# Editing a nanobody against a DUF503 protein

The starting design is a 119-residue nanobody (VHH) that has no reliable modelled position on its target, a DUF503 domain-containing protein from a Gammaproteobacteria bacterium. All structures and binding effects described here come from computation, not from measurement.

Target sequence: MESSIHVLLLVLDCHIPHAQSLKQKRAVIKSLVDRLRARLNASVAETGFLDEWQRSVIALSLVSNNRRYLQQQIDIVEQLALASSGGMTVSRIEQHWL

Starting nanobody: QVQLQESGGGLVQAGGSLRLSCAASGINVRDAHAAWYRQTPGKQRERIAIIFRYGNPDYVDSVKGRFTISRDDAKNTMYLQMNSLIPEDTAVYYCNLARFLRSGTDEFWGRGTQVTVSS

This is the structural model for those sequences.
Amino acid sequence: MESSIHVLLLVLDCHIPHAQSLKQKRAVIKSLVDRLRARLNASVAETGFLDEWQRSVIALSLVSNNRRYLQQQIDIVEQLALASSGGMTVSRIEQHWL
Amino acid sequence: QVQLQESGGGLVQAGGSLRLSCAASGINVRDAHAAWYRQTPGKQRERIAIIFRYGNPDYVDSVKGRFTISRDDAKNTMYLQMNSLIPEDTAVYYCNLARFLRSGTDEFWGRGTQVTVSS
Repeated sequence: MESSIHVLLLVLDCHIPHAQSLKQKRAVIKSLVDRLRARLNASVAETGFLDEWQRSVIALSLVSNNRRYLQQQIDIVEQLALASSGGMTVSRIEQHWL
Repeated sequence: QVQLQESGGGLVQAGGSLRLSCAASGINVRDAHAAWYRQTPGKQRERIAIIFRYGNPDYVDSVKGRFTISRDDAKNTMYLQMNSLIPEDTAVYYCNLARFLRSGTDEFWGRGTQVTVSS
């Protein structure tokens, strides 16, 4: 196996403190997931707090032979997280290089 | 504590140039997304330029080709070079740093510097 394989897992900790239903939370989370999928070549899923109104975890995985390319994808994710609206905030983004 | 100090604003004739500086303390500019915003009276603050930690700068269409954002990690300072200024560029300009940490998200703002472009 060549050493040019880089795998990046990003984990977003999301808060929606004023959500009044699970449906409302899921609509906000779906909006973020859709924007991530539109801007990135990544596998994206909600992976935590699936039944809670005010919290979610979203995970993204990316693979490339170019580490700098993956670092640039982190920039896109962070830009989308900072631009979040509708009462949702991304409080933390964890990077895991595998 | 984090402090951002803008400088370089002032009065300039249309067609002229200015270079804005934002000196940071308490945070390394290289660890953050660095941005310039501007605001005219009665309007919302608008992000006009951003430089990402790992990527190229990005600009709104109204300033592309005229403004250049840059940073000097050794001086812990970011810059906005503003060329071919027009009266519509008149505004208060703010620097902004934002970063994501495992402990949370930080965002910091400068106090702003006035740029006035006379015709």

Residues are numbered sequentially along each chain, not by an antibody scheme. Each trial is compared with the reference, the best design so far.

## 1. G104R

The binder's Gly104 sits in CDR3, with no assignable contacts. Which better describes the G104R variant: a stronger binder than the reference, or a weaker one?

Prediction: A weaker one. Arginine adds bulk and charge to a flexible spot, but the placement stays uncertain, so no contact explains the loss.

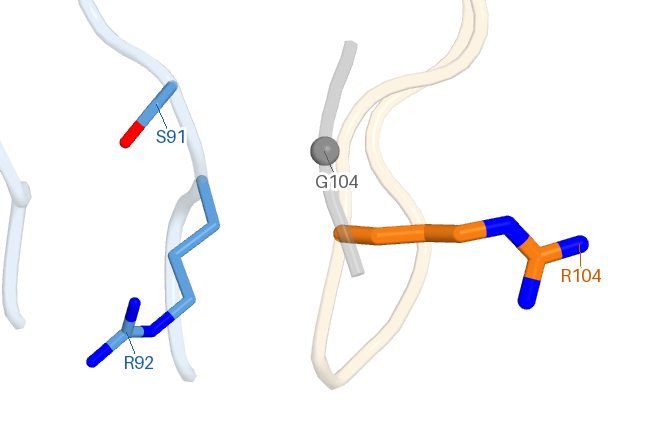
G104R beside target Ser91 and Arg92, with the old side chain gray, the new one orange and target residues blue. Each close-up shows one of several predicted models, with close polar atoms joined by dashes; the text goes by what most predictions agree on, which may be fewer bonds.

## 2. L101Y and T105S

The binder's Leu101 and Thr105, also in CDR3, have no established partners. Is the variant with L101Y and T105S a stronger or weaker binder than the reference?

Prediction: Weaker. The nanobody remains unsettled, and the effects of the added ring and the lost methyl group cannot be separated.

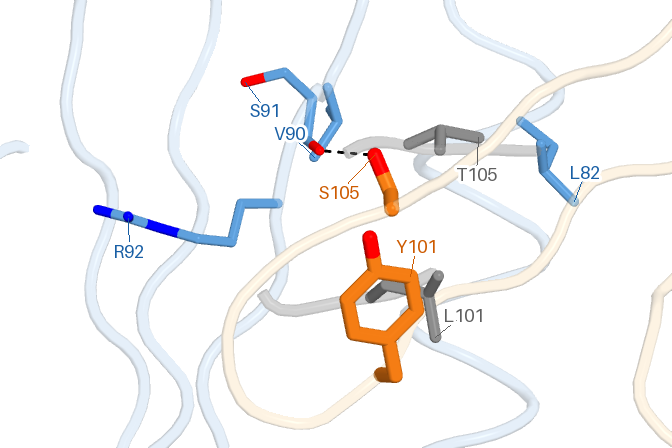
L101Y and T105S with target Leu82, Val90, Ser91 and Arg92.

## 3. Y54F

What the binder's Tyr54 touches from CDR2 is unclear. With Y54F, which removes its hydroxyl, is binding tightened or loosened?

Prediction: Loosened, by the look of it. No dependable arrangement emerges, though a polar group may be useful here.

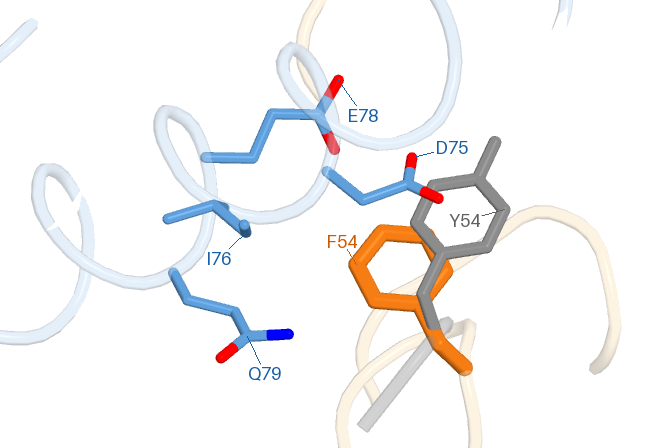
Y54F with target Asp75, Ile76, Glu78 and Gln79, the old binder superimposed on the new pose.

## 4. H33K and T105V

Neither the binder's His33, in CDR1, nor its Thr105 can yet be placed against the target. If we introduce H33K and T105V, does binding go down?

Prediction: Yes, it drops. One edit adds positive charge and the other removes a hydroxyl. Either could be responsible, and the contacts remain unresolved.

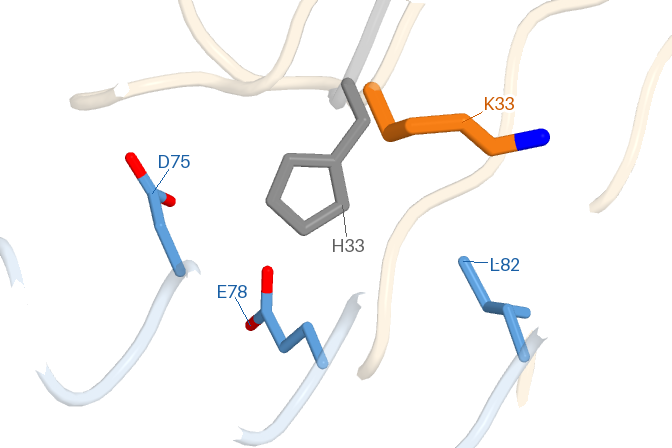
H33K with target Asp75, Glu78 and Leu82.

## 5. F52R

The binder's Phe52 is a CDR2 aromatic with no defined contacts so far. Does F52R reduce affinity for the target?

Prediction: Yes, it reduces it. Trading a nonpolar ring for a charge may cost useful packing, but there is no trustworthy structure to show it.

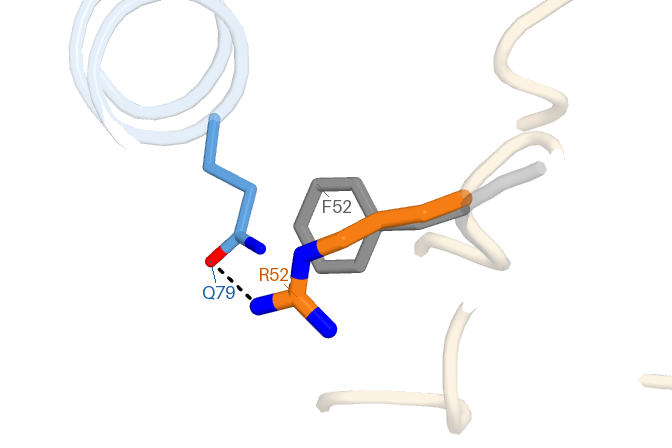
F52R with target Gln79, the old binder superimposed on the new pose.

## 6. L101I

This edit moves the branch point of the binder's Leu101, whose partners are unknown, closer to the backbone. A quick check on L101I: gain, loss, or wash?

Prediction: Loss. The docking is still uncertain, leaving the cause open.

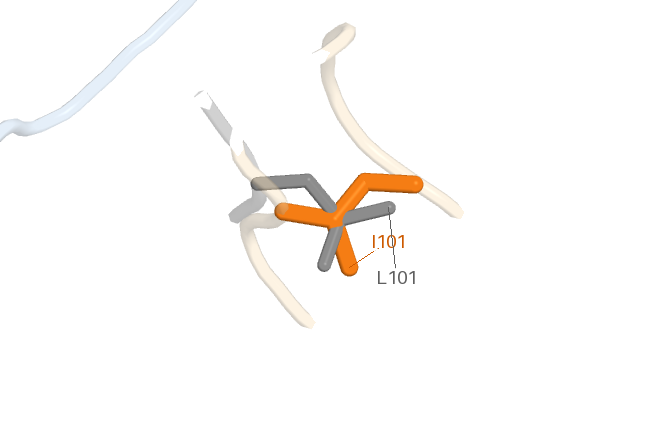
L101I, with no target residue near enough to draw.

## 7. G55K

The binder's Gly55, in CDR2, has no identifiable contacts. Which better describes the G55K variant: stronger than the reference, or weaker?

Prediction: Neither; it binds about equally. Lysine seems tolerated but does not settle the nanobody. The starting design remains the reference.

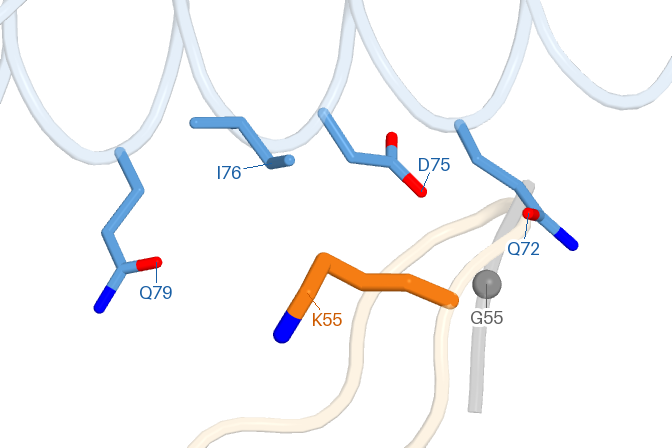
G55K with target Gln72, Asp75, Ile76 and Gln79.

## 8. Y54Q

The binder's Tyr54, still without clear partners, now becomes glutamine. Is the Y54Q variant a stronger or weaker binder than the reference?

Prediction: Stronger. The nanobody now has a well-defined position, with Gln54 packing against and hydrogen bonding to Asp75 and Gln79 on a target helix. A flexible amide, able to donate and accept hydrogen bonds, probably suits this polar patch better than the ring of tyrosine or phenylalanine. Y54Q is carried forward.

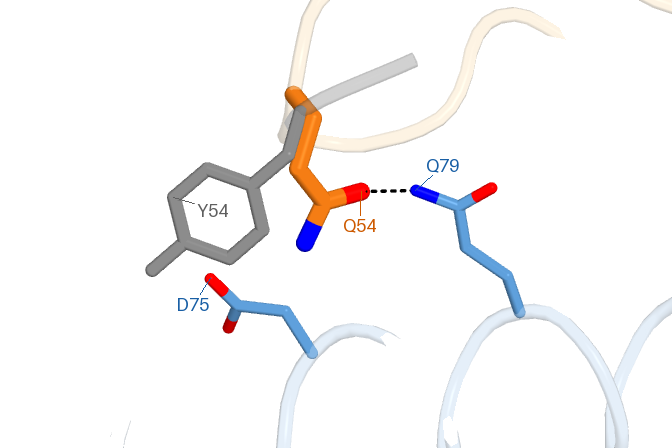
Y54Q with target Asp75 and Gln79, the old binder superimposed on the new pose.

## 9. F52K

In the new reference, the binder's Phe52 rests against target Gln79 and Leu82. With F52K, is binding tightened or loosened?

Prediction: Greatly loosened, and the defined placement is lost. Like arginine earlier, lysine is probably a poor substitute for a flat, nonpolar ring covering a leucine. Phe52 stays.

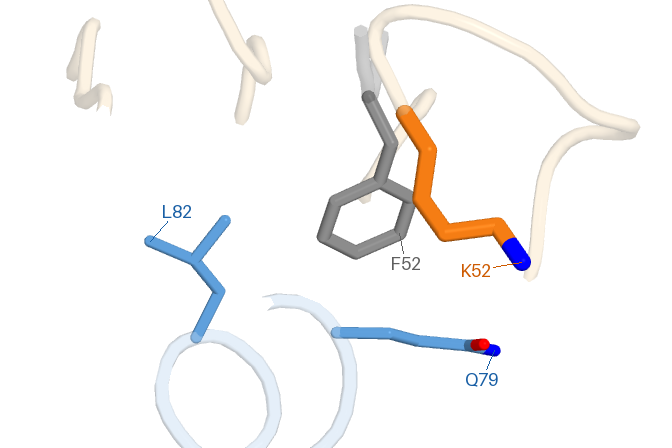
F52K with target Gln79 and Leu82.

## 10. S103D

The binder's Ser103, in CDR3, only grazes target Arg92. If we introduce S103D, does binding go down?

Prediction: No, it holds about steady. Aspartate could pair with arginine in principle, but Asp103 makes the same marginal contact and no salt bridge. The edit is not kept.

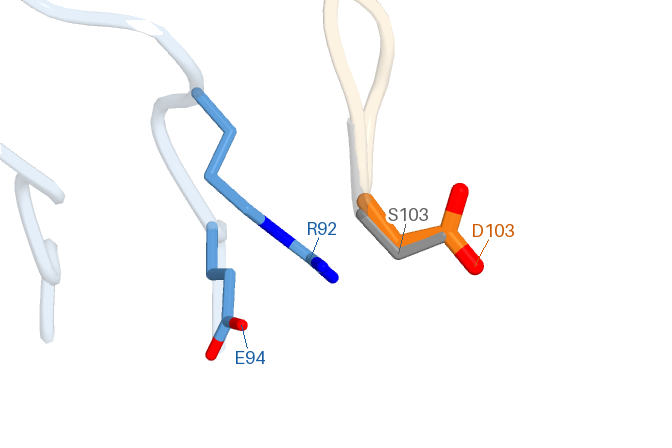
S103D with target Arg92 and Glu94.

## 11. R102N and S103T

The binder's Arg102 brushes Ile93, Glu94, Gln95 and Trp97 along a target strand, while Ser103 skims target Arg92. Do R102N and S103T together reduce affinity?

Prediction: Yes, sharply. The nanobody no longer docks reliably. Such light contacts hardly explain so large a loss; the shape of CDR3 may be disturbed, but neither edit can be singled out. Both are dropped.

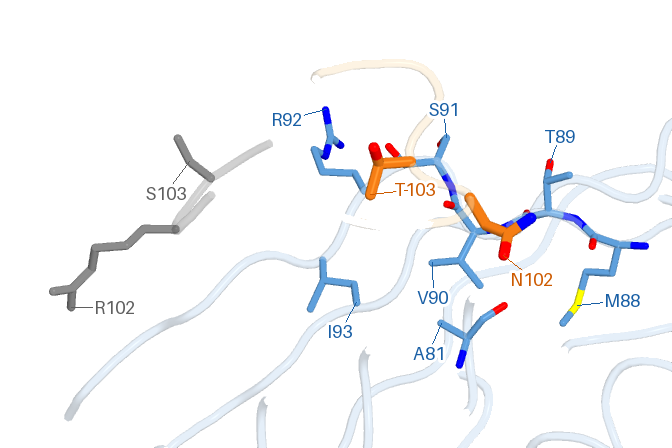
R102N and S103T with target Ala81 and Met88 through Ile93, the variant superimposed on the earlier design's pose.

## 12. S103R

The binder's Ser103 still makes only glancing contact with target Arg92. A quick check on S103R: gain, loss, or wash?

Prediction: Gain. Arg103 hydrogen bonds to target His96, farther along the strand. Its length likely provides a reach that serine and aspartate lack. S103R joins the reference.

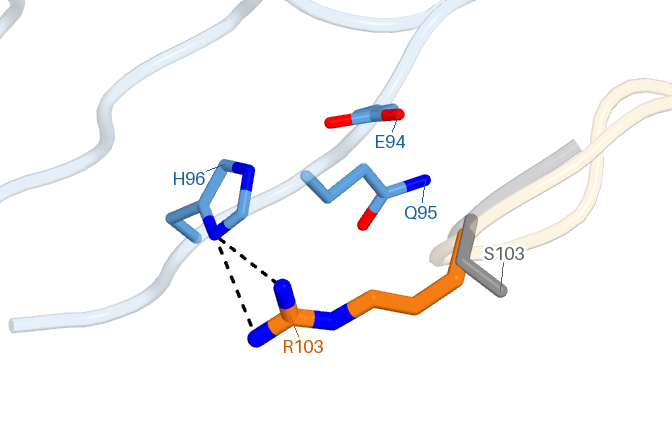
S103R with target Glu94, Gln95 and His96.

## 13. N56P

The binder's Asn56, in CDR2, hydrogen bonds to target Gln79. Which better describes the N56P variant: stronger than the reference, or weaker?

Prediction: Weaker. Pro56 scarcely reaches Gln79. The binder's Gln54 also loses its hydrogen bonds to target Asp75 and Gln79, and its packing against the latter. Proline removes the amide and restricts the backbone, which plausibly disturbs nearby residues too. Asn56 stays.

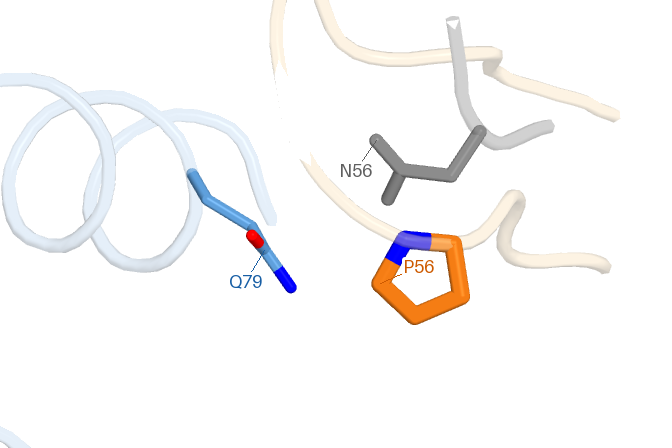
N56P with target Gln79.

## 14. F100G

The binder's Phe100, in CDR3, lies against Glu78 and Leu82 of the target helix and Ile93 of the strand. Is the F100G variant a stronger or weaker binder than the reference?

Prediction: Weaker. Gly100 keeps only a faint contact with Glu78, and the nanobody shifts. Its His33 now packs against target Glu78, while its Leu101 meets Leu82 and makes a backbone hydrogen bond to Glu78. However, binder Ile50 and Gln54 lose their packing against Leu82 and Gln79, respectively, and binder Arg53 loses its salt bridge to Asp75. The ring appears to anchor the wider interface, and it is retained.

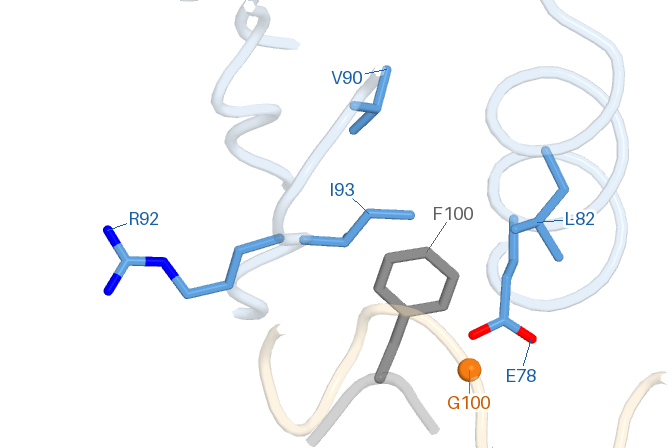
F100G with target Glu78, Leu82, Val90, Arg92 and Ile93.

## 15. G104S

The binder's Gly104 now lightly touches target Arg92. With G104S, is binding tightened or loosened?

Prediction: Tightened, by the look of it. Ser104 also only grazes Arg92, but its neighbor Arg103 gains a hydrogen bond to the backbone of target Gln95. Serine may steady the loop without the bulk and charge of arginine, though that was tried in a different background. G104S is kept.

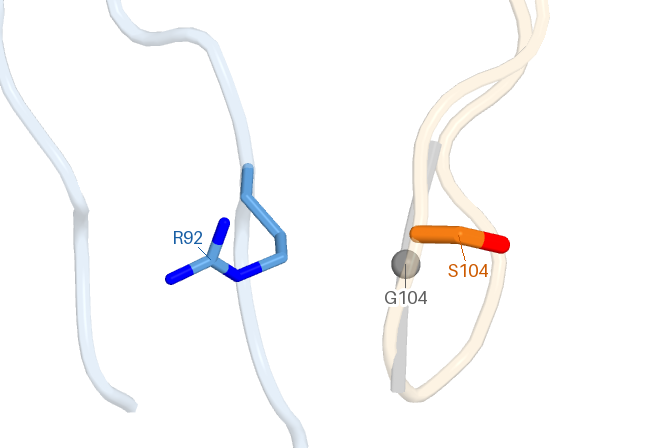
G104S with target Arg92.

## 16. A98L and R102E

In CDR3, the binder's Ala98 has no consistent target contact. Its Arg102 packs against target Gln95 and shares a backbone-to-backbone hydrogen bond with it, while lying near target Arg67. If we introduce A98L and R102E, does binding go down?

Prediction: No, it goes up. Leu98 packs against target Leu82. Glu102 preserves both Gln95 interactions and no longer places a positive charge beside Arg67. Added hydrophobic packing, reduced repulsion or both could account for the gain. The two edits are kept.

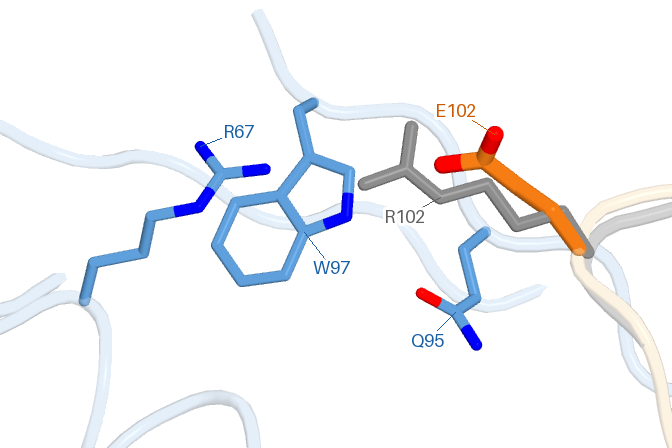
R102E with target Arg67, Gln95 and Trp97.

## The resulting design

The best design carries Y54Q, A98L, R102E, S103R and G104S. It is predicted to bind far better than the start, through a confidently modelled interface.

Final nanobody: QVQLQESGGGLVQAGGSLRLSCAASGINVRDAHAAWYRQTPGKQRERIAIIFRQGNPDYVDSVKGRFTISRDDAKNTMYLQMNSLIPEDTAVYYCNLLRFLERSTDEFWGRGTQVTVSS

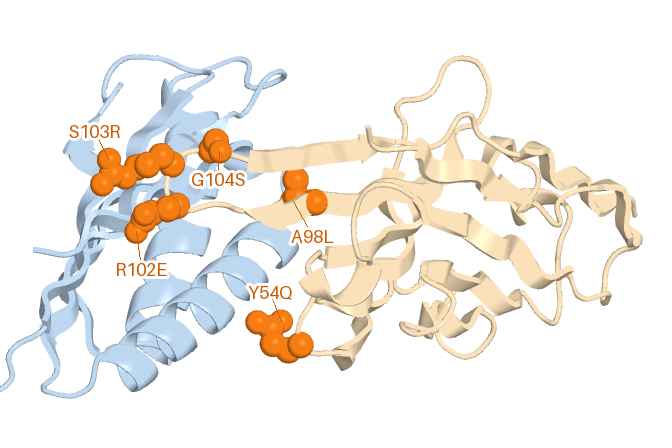
The final complex, with the target pale blue, the binder pale orange and side chains that differ from the start as orange spheres.

## What this target wants from a binder

The predictions favor nonpolar cover for target Leu82, supplied by binder Ile50, Phe52, Leu98 and Phe100. The polar part of that helix suits polar partners. Binder Gln54 rests against Asp75, although its earlier hydrogen bonds are absent from the final model. The binder's Arg53 forms salt bridges with Asp75 and Glu78, its His33 hydrogen bonds to Glu78, and its Asn56 to Gln79.

Along the target strand, the models favor backbone pairing between binder position 102 and Gln95, a long hydrogen-bond donor at 103 reaching His96, and a small serine at 104. Binder Thr105 bonds to the backbone of target Ser91, while framework Gln44 and Arg47 bond to target His18 and the Leu82 backbone, respectively.

The predictions argue against a positive charge at binder position 52, an aromatic ring at 54, proline at 56 and removal of the ring at 100. More tentatively, they favor keeping positive charge at 102 away from target Arg67.